Designing a minibinder against a restriction endonuclease subunit

A phenylalanine sits amid a long helical face of our target, bacterial restriction endonuclease subunit S, flanked by small side chains with charged ones beyond.

Target sequence: MPIPPLIQNLIDRLNFELIEIDNKATEGLNRVNALLSRFPDNAILIQYLAFFNTAQFFRATSLQQLQAITETLSLPDNTEIIVAAGEDLGTLLGKVLEVKLKLERLMTRLEE

Starting minibinder: MKKLTEEEKKKIEEKIEIWEEKLEMLEERRRELEESGEDDEDLKWMISALIDQIKNYLRVLIRLLIAAENQ

Predicted starting complex, target first:
Amino acid sequence: MPIPPLIQNLIDRLNFELIEIDNKATEGLNRVNALLSRFPDNAILIQYLAFFNTAQFFRATSLQQLQAITETLSLPDNTEIIVAAGEDLGTLLGKVLEVKLKLERLMTRLEE
Amino acid sequence: MKKLTEEEKKKIEEKIEIWEEKLEMLEERRRELEESGEDDEDLKWMISALIDQIKNYLRVLIRLLIAAENQ
């Protein structure tokens, strides 16, 4: 089934942003683990570790949701289904961008 | 055109059960953080974002099942 170009653009943007989240969270985990090896009982670092792990879980769940939304487009052609998919993708992208911004802020704090 | 096989439908139903359990665990975790009084606003925010995400994912999975039943 052909995917409308606008929806395909949202899917492509989401895939890119989820890779960015993966990179940022992985970098954060590497940084925090290095710091924890020197300061293993630091409560702030333990909180950051939990944040970055939860962000990776969010990223994985977002990929599952993206796949499920794409599968709705394989159902019988229906304008309401296409509109719902676009709304779901837009909402998902907004949440993904918020998580990305939070990751960037925490990474900046770690460098202080 | 319908594309969901019985095997695919069963897999979606299994995913729903698994993710409902994960949602319950995360909601309990969020309540524990709120009750603990710990000053960890970023983690609370991230867990809430994840909870909302799982709810949306479940909604999409349920939509798939309903659409397949109603064809």

That residue is target Phe58, and the binder lays its second helix across it. Every structure and binding effect here, however plausible, is computed rather than measured. Each trial edits the binder and is compared with the template, the best design so far.

Trial 1. Problem: Met1 grazes the target around Pro76, and Ala49 grazes target Phe58. Which way does predicted binding move with Met1 to Thr and Ala49 to Asp? Solution: Sharply downward. Thr1 still makes little contact. Asp49 pairs with target Lys95 but lies near target Glu98, so repulsion may outweigh the new salt bridge.

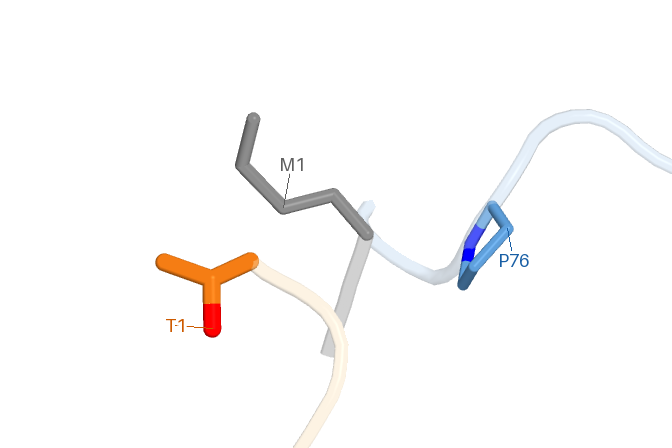
Met1 to Thr near target Pro76, with the old side chain gray, the new one orange and the target blue. Each close-up shows one of several predicted models, with close polar atoms joined by dashes; some don't hold up in repeat predictions, and the text doesn't count them.

Trial 2. Problem: Leu43 rests on target Ala50, while Met46 nestles among target Phe51, Thr54, Ala55, Phe58 and Val99. Evaluate Leu43 to Thr with Met46 to Arg: better, worse or equivalent? Solution: A far worse predicted binder, with no reliable placement on the target. Burying a charge in that greasy pocket is the likeliest cost.

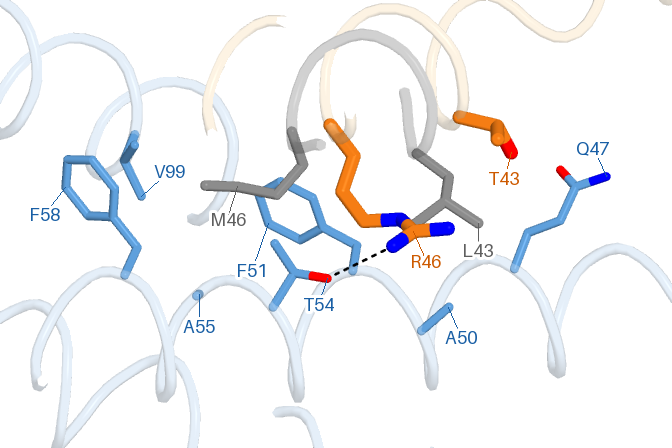
Met46 to Arg and Leu43 to Thr beside target Ala50, Phe51, Phe58 and Val99.

Trial 3. Problem: Asp40 touches target Gln47, Leu50 covers target Thr54, Phe57 and Phe58, and Val60 meets target Ala68 and Ile69. Predict the effect of Asp40 to Leu, Leu50 to Val and Val60 to Gln on complex formation. Solution: It is predicted to be disfavoured. Leu40 keeps its contact, but Val50 loses target Thr54, and Gln60 trades target Ala68 for a hydrogen bond to target Asp88. Thinner packing may be responsible.

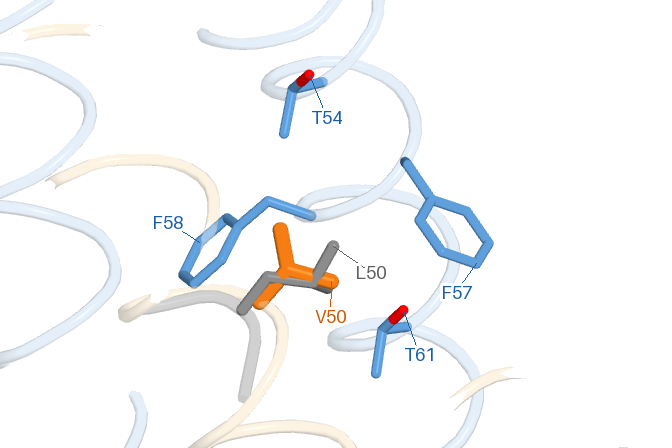
Leu50 to Val beside target Thr54, Phe57 and Phe58.

Trial 4. Problem: Gln53 lies on target Phe58 and Thr61 and hydrogen-bonds to target Ser62. Tyr57 spans target Thr61, Gln64, Gln65 and Ala68, with a hydrogen bond to Gln64, and Val60 meets target Ala68 and Ile69. Gln53 to Ala, Tyr57 to Arg and Val60 to Tyr: gain, loss or wash? Solution: A large predicted loss. No dependable complex emerges, so contacts cannot identify the cause.

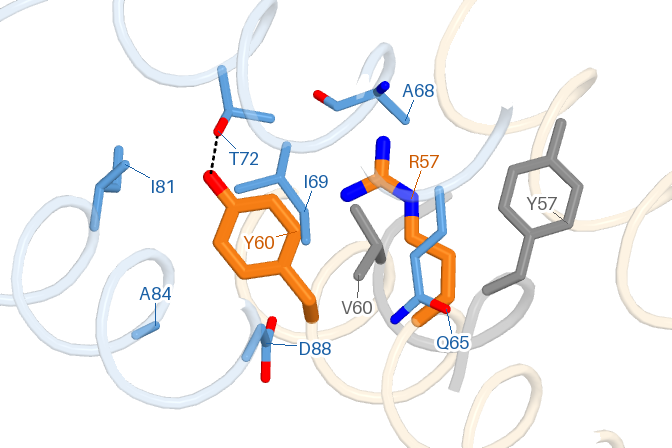
Tyr57 to Arg and Val60 to Tyr near target Gln65, Ala68 and Ile69.

Trial 5. Problem: Ile54 brushes target Thr61, and Val60 sits on target Ala68 and Ile69. Do Ile54 to Met and Val60 to Ile give better affinity than the template's? Solution: No, predicted affinity is about equal, and the template stays. Met54 reaches target Phe57, and Ile60 adds target Gln65 and Asp88. Losses elsewhere, including the salt bridge from binder Asp52 to target Lys95, may offset this.

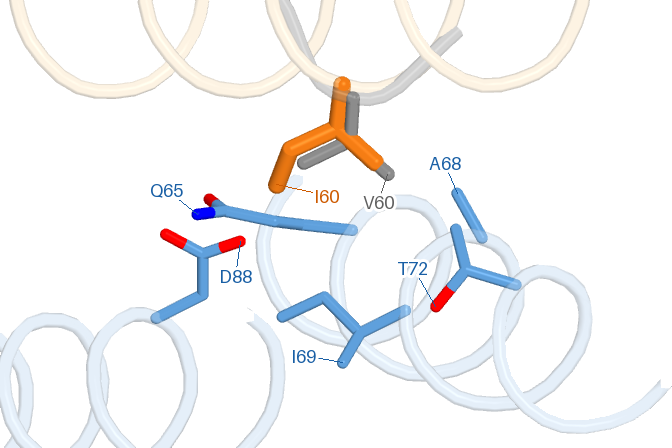
Val60 to Ile beside target Gln65, Ala68, Ile69 and Asp88.

Trial 6. Problem: Trp45 lies across target Glu98, Val99 and Lys102, while Asn56 skims target Gln65 and Thr91. Can you tell me whether Trp45 to Glu with Asn56 to His improves affinity? Solution: No, predicted affinity drops steeply. His56 hydrogen-bonds to target Gln65 and Asp88, but Glu45 scarcely reaches target Lys102, and binder Asp42 loses its salt bridge there. The broad ring is probably missed.

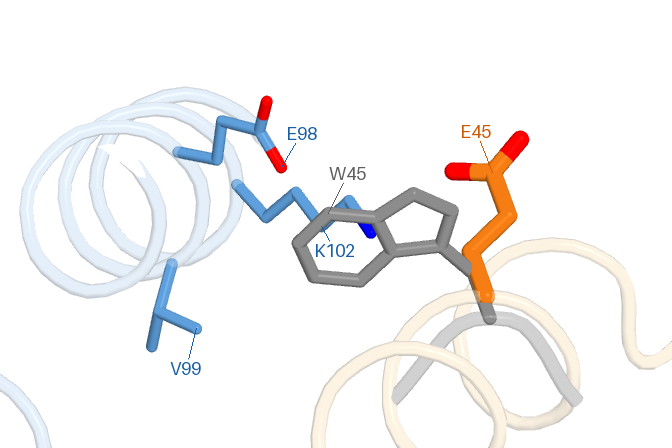
Trp45 to Glu beside target Glu98, Val99 and Lys102.

Trial 7. Problem: Tyr57 stretches from target Thr61 to Ala68, and Val60 adjoins target Ala68 and Ile69. Where does predicted binding go with Tyr57 to Met and Val60 to Leu? Solution: Downward. Met57 retains only target Gln64 and Gln65, while Leu60 adds target Thr72. Binder Asp42 and Arg63 lose salt bridges to target Arg109 and Asp88 respectively, perhaps because the helix shifts.

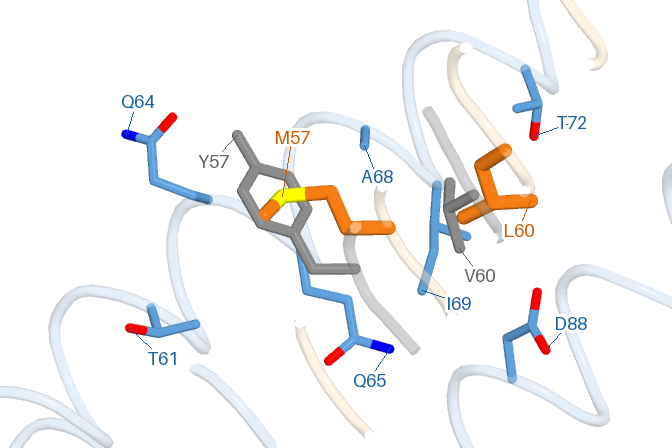
Tyr57 to Met and Val60 to Leu along target Gln64, Gln65, Ile69 and Thr72.

Trial 8. Problem: Met46 and Gln53 both touch target Phe58, and Val60 touches target Ala68 and Ile69. Evaluate Met46 to Asn, Gln53 to Tyr and Val60 to Ile. Solution: A much worse predicted binder, with no trustworthy bound structure. Ile60 was tolerated in trial 5, so suspicion falls on polar Asn46 in the pocket or bulky Tyr53.

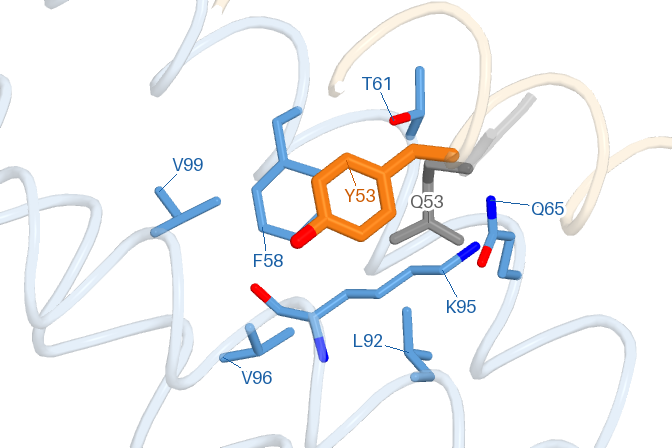
Gln53 to Tyr near target Phe58, Thr61 and Lys95.

Trial 9. Problem: Tyr57 and Val60 share target Ala68, and Arg63 pairs with target Asp88. Predict how Tyr57 to Ala, Val60 to Ile and Arg63 to Lys affect complex formation. Solution: It is predicted to be strongly disfavoured. Lys63 keeps the salt bridge and Ile60 packs as in trial 5, but Ala57 touches only target Gln65. A methyl group probably leaves too much surface uncovered.

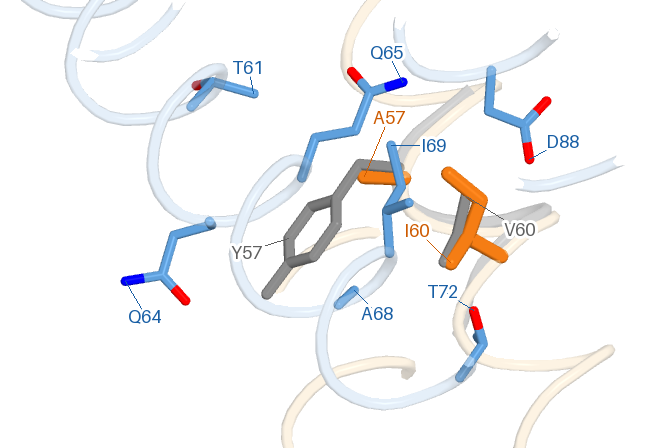
Val60 to Ile and Tyr57 to Ala near target Gln64, Gln65, Ala68 and Ile69.

Trial 10. Problem: Lys15 brushes target Gln64, Met46 fills the pocket by target Phe51, and Ala49 skims target Phe58. Lys15 to Tyr, Met46 to Tyr and Ala49 to Ser: gain, loss or wash? Solution: A heavy predicted loss, and the binder's placement becomes uncertain. A rigid ring may not fit where flexible methionine does, though no edit is tested alone.

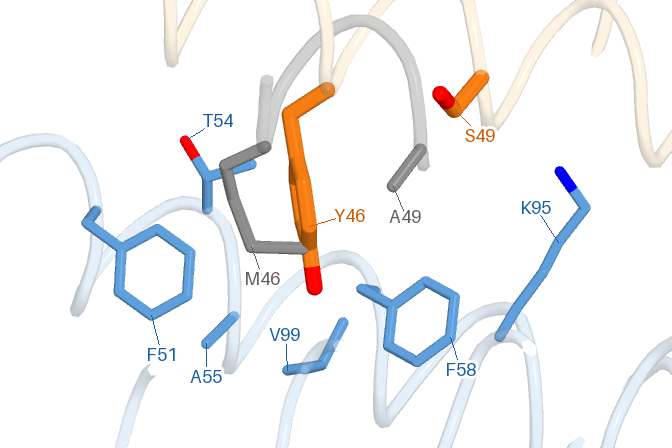
Met46 to Tyr and Ala49 to Ser near target Phe51, Phe58 and Val99.

Trial 11. Problem: Asp40 meets target Gln47, Trp45 covers target Glu98, Val99 and Lys102, and Ile54 grazes target Thr61. Do Asp40 to Glu, Trp45 to Phe and Ile54 to Thr beat the template? Solution: No, predicted affinity is poorer. Glu40 and Phe45 keep the same partners, while Thr54 has no lasting contact. The contacts explain little, though the smaller ring may bury less surface.

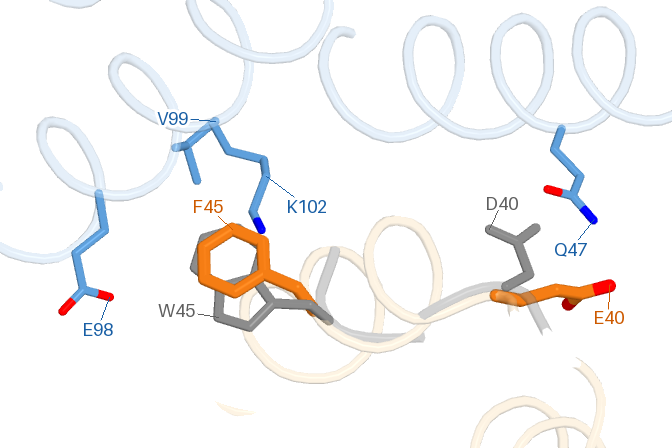
Trp45 to Phe and Asp40 to Glu with target Gln47, Glu98, Val99 and Lys102.

Trial 12. Problem: Asp52 pairs with target Lys95, and Tyr57 runs from target Thr61 to Ala68. Would you say Asp52 to Ala with Tyr57 to Asn improves affinity? Solution: No, predicted affinity drops. The salt bridge goes, and Asn57 holds only target Gln65. Trial 5 lost that bridge without a net penalty, so the short, polar Asn57 is the likelier cause.

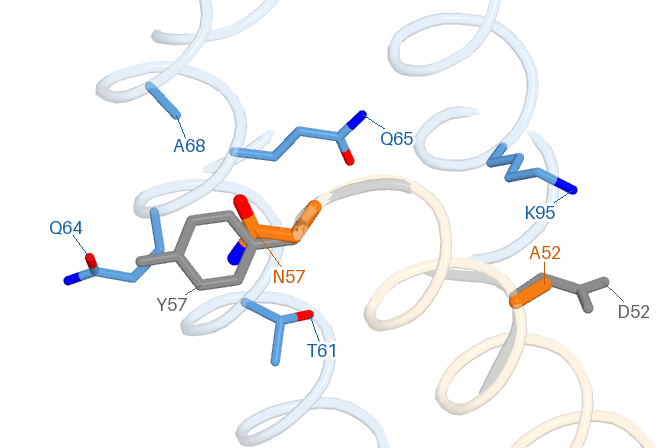
Tyr57 to Asn and Asp52 to Ala near target Gln64, Gln65 and Lys95.

Trial 13. Problem: Asp40 touches target Gln47 and Ala49 skims target Phe58. Asp42 rests on target Phe51 and Leu106 and pairs with target Lys102 and Arg109. Which direction does predicted binding take with Asp40 to Glu, Asp42 to Ala and Ala49 to Asp? Solution: Far downward. Glu40 keeps its contact, Ala42 retains only target Phe51, and Asp49 again meets target Lys95 close to Glu98. Lost salt bridges and repulsion may both contribute.

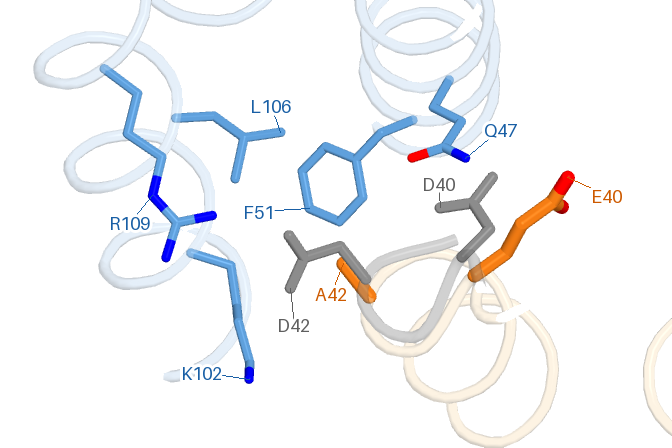
Asp42 to Ala and Asp40 to Glu near target Gln47, Lys102 and Arg109.

Trial 14. Problem: Lys22 grazes target Phe57, Asp42 bridges target Lys102 and Arg109, and Arg63 pairs with target Asp88. Evaluate Lys22 to Ser, Asp42 to Glu and Arg63 to Gln. Solution: A far worse predicted binder. Ser22 and Gln63 make no stable contact, and Glu42 keeps target Phe51 and Lys102 but loses Leu106 and Arg109. Side-chain length, as well as charge, may matter there.

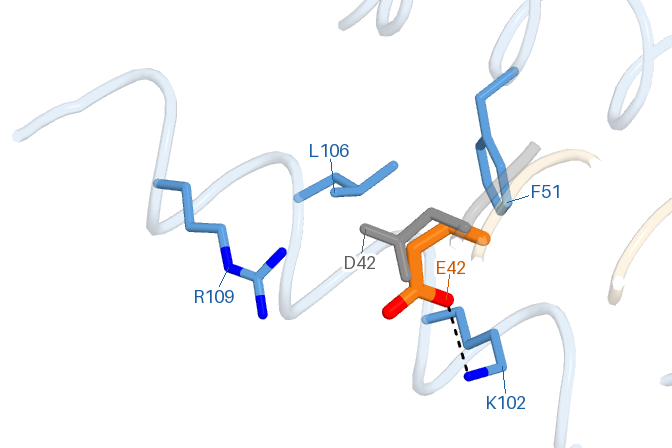
Asp42 to Glu beside target Phe51, Lys102, Leu106 and Arg109.

Trial 15. Problem: Tyr57 spans target Thr61 to Ala68, and Ala67 just reaches target Leu75. Predict the effect of Tyr57 to Leu and Ala67 to Ile on complex formation. Solution: It is predicted to be favoured, and both edits enter the template. Leu57 holds only target Gln64 and Gln65, as Met57 did. Ile67 packs against target Leu75 and Ile81, and binder Leu4 also settles on Leu75. This hydrophobic cluster plausibly supplies the gain, though neither edit is isolated.

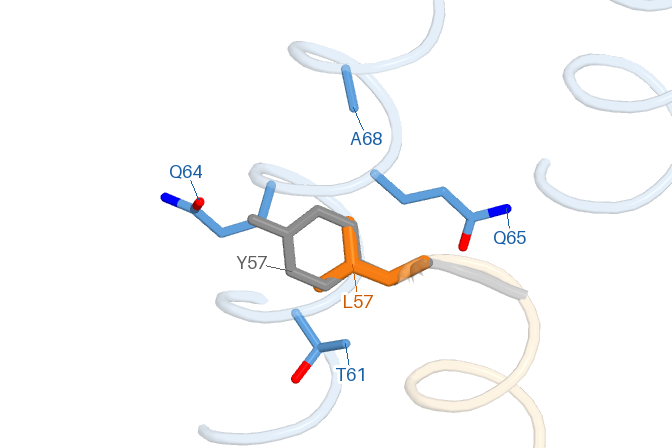
Tyr57 to Leu beside target Thr61, Gln64, Gln65 and Ala68.

Trial 16. Problem: Trp45 covers target Glu98, Val99 and Lys102, Ala49 now rests on target Phe58, and Arg63 pairs with target Asp88. Trp45 to Tyr, Ala49 to Ile and Arg63 to Glu: gain, loss or wash? Solution: A large predicted loss. Tyr45 hydrogen-bonds to target Glu98 but leaves Val99, Ile49 adds target Lys95, and Glu63 loses its partner. The reversed charge and reduced ring coverage are plausible causes.

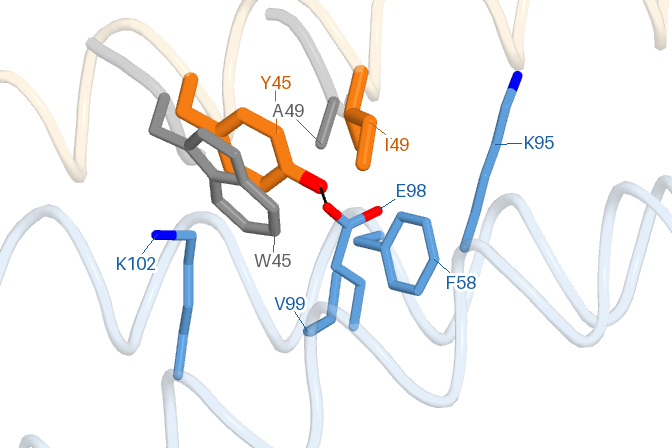
Trp45 to Tyr and Ala49 to Ile near target Phe58, Lys95, Glu98 and Val99.

Trial 17. Problem: Met1 rests on target Pro76, Lys2 skims target Ser74 through Pro76, and Ile54 grazes target Thr61. Do Met1 to Gly, Lys2 to Arg and Ile54 to Val give better affinity? Solution: Yes, predicted affinity is better, and all three are kept. Gly1 and Val54 make only glancing contact. Arg2 forms a salt bridge with target Glu71 and hydrogen-bonds to target Ser74, including backbone to backbone, probably anchoring the binder's tip.

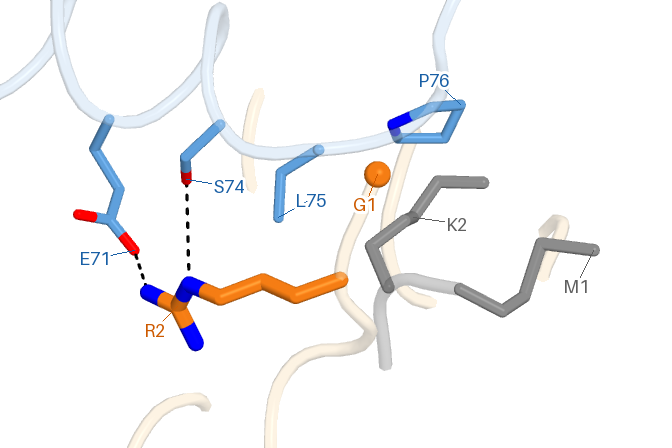
Lys2 to Arg and Met1 to Gly near target Glu71, Ser74 and Pro76.

The best design combines the edits of trials 15 and 17. It is predicted to bind better than the start, with a confidently modelled interface.

Final sequence: GRKLTEEEKKKIEEKIEIWEEKLEMLEERRRELEESGEDDEDLKWMISALIDQVKNLLRVLIRLLIIAENQ

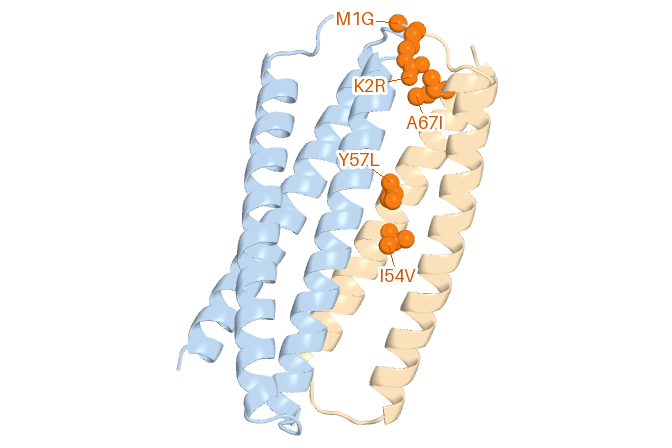
The final complex, target pale blue and binder pale orange, with side chains that differ from the start as orange spheres.

What does this target want? Since edits came in groups, each preference is an inference. The predictions favour a hydrophobic centre: binder Met46 in the pocket by target Phe51 and Phe58, Leu50 and Trp19 on target Phe57, and Trp45 over target Val99. Nearby they favour a small binder Ala49, Gln53 bonding to target Ser62, leucine or tyrosine at binder position 57, and valine or isoleucine at 60.

Toward the edges they favour matched charges, with binder Asp42 facing target Lys102 and Arg109, Arg63 facing target Asp88, and Arg2 facing target Glu71, along with binder Ile67 on target Leu75 and Ile81. They argue against polar or bulky replacements for binder Met46, anything smaller than Trp45, an acid at binder position 49, a short side chain at 57, and giving up the salt bridges at 42 and 63.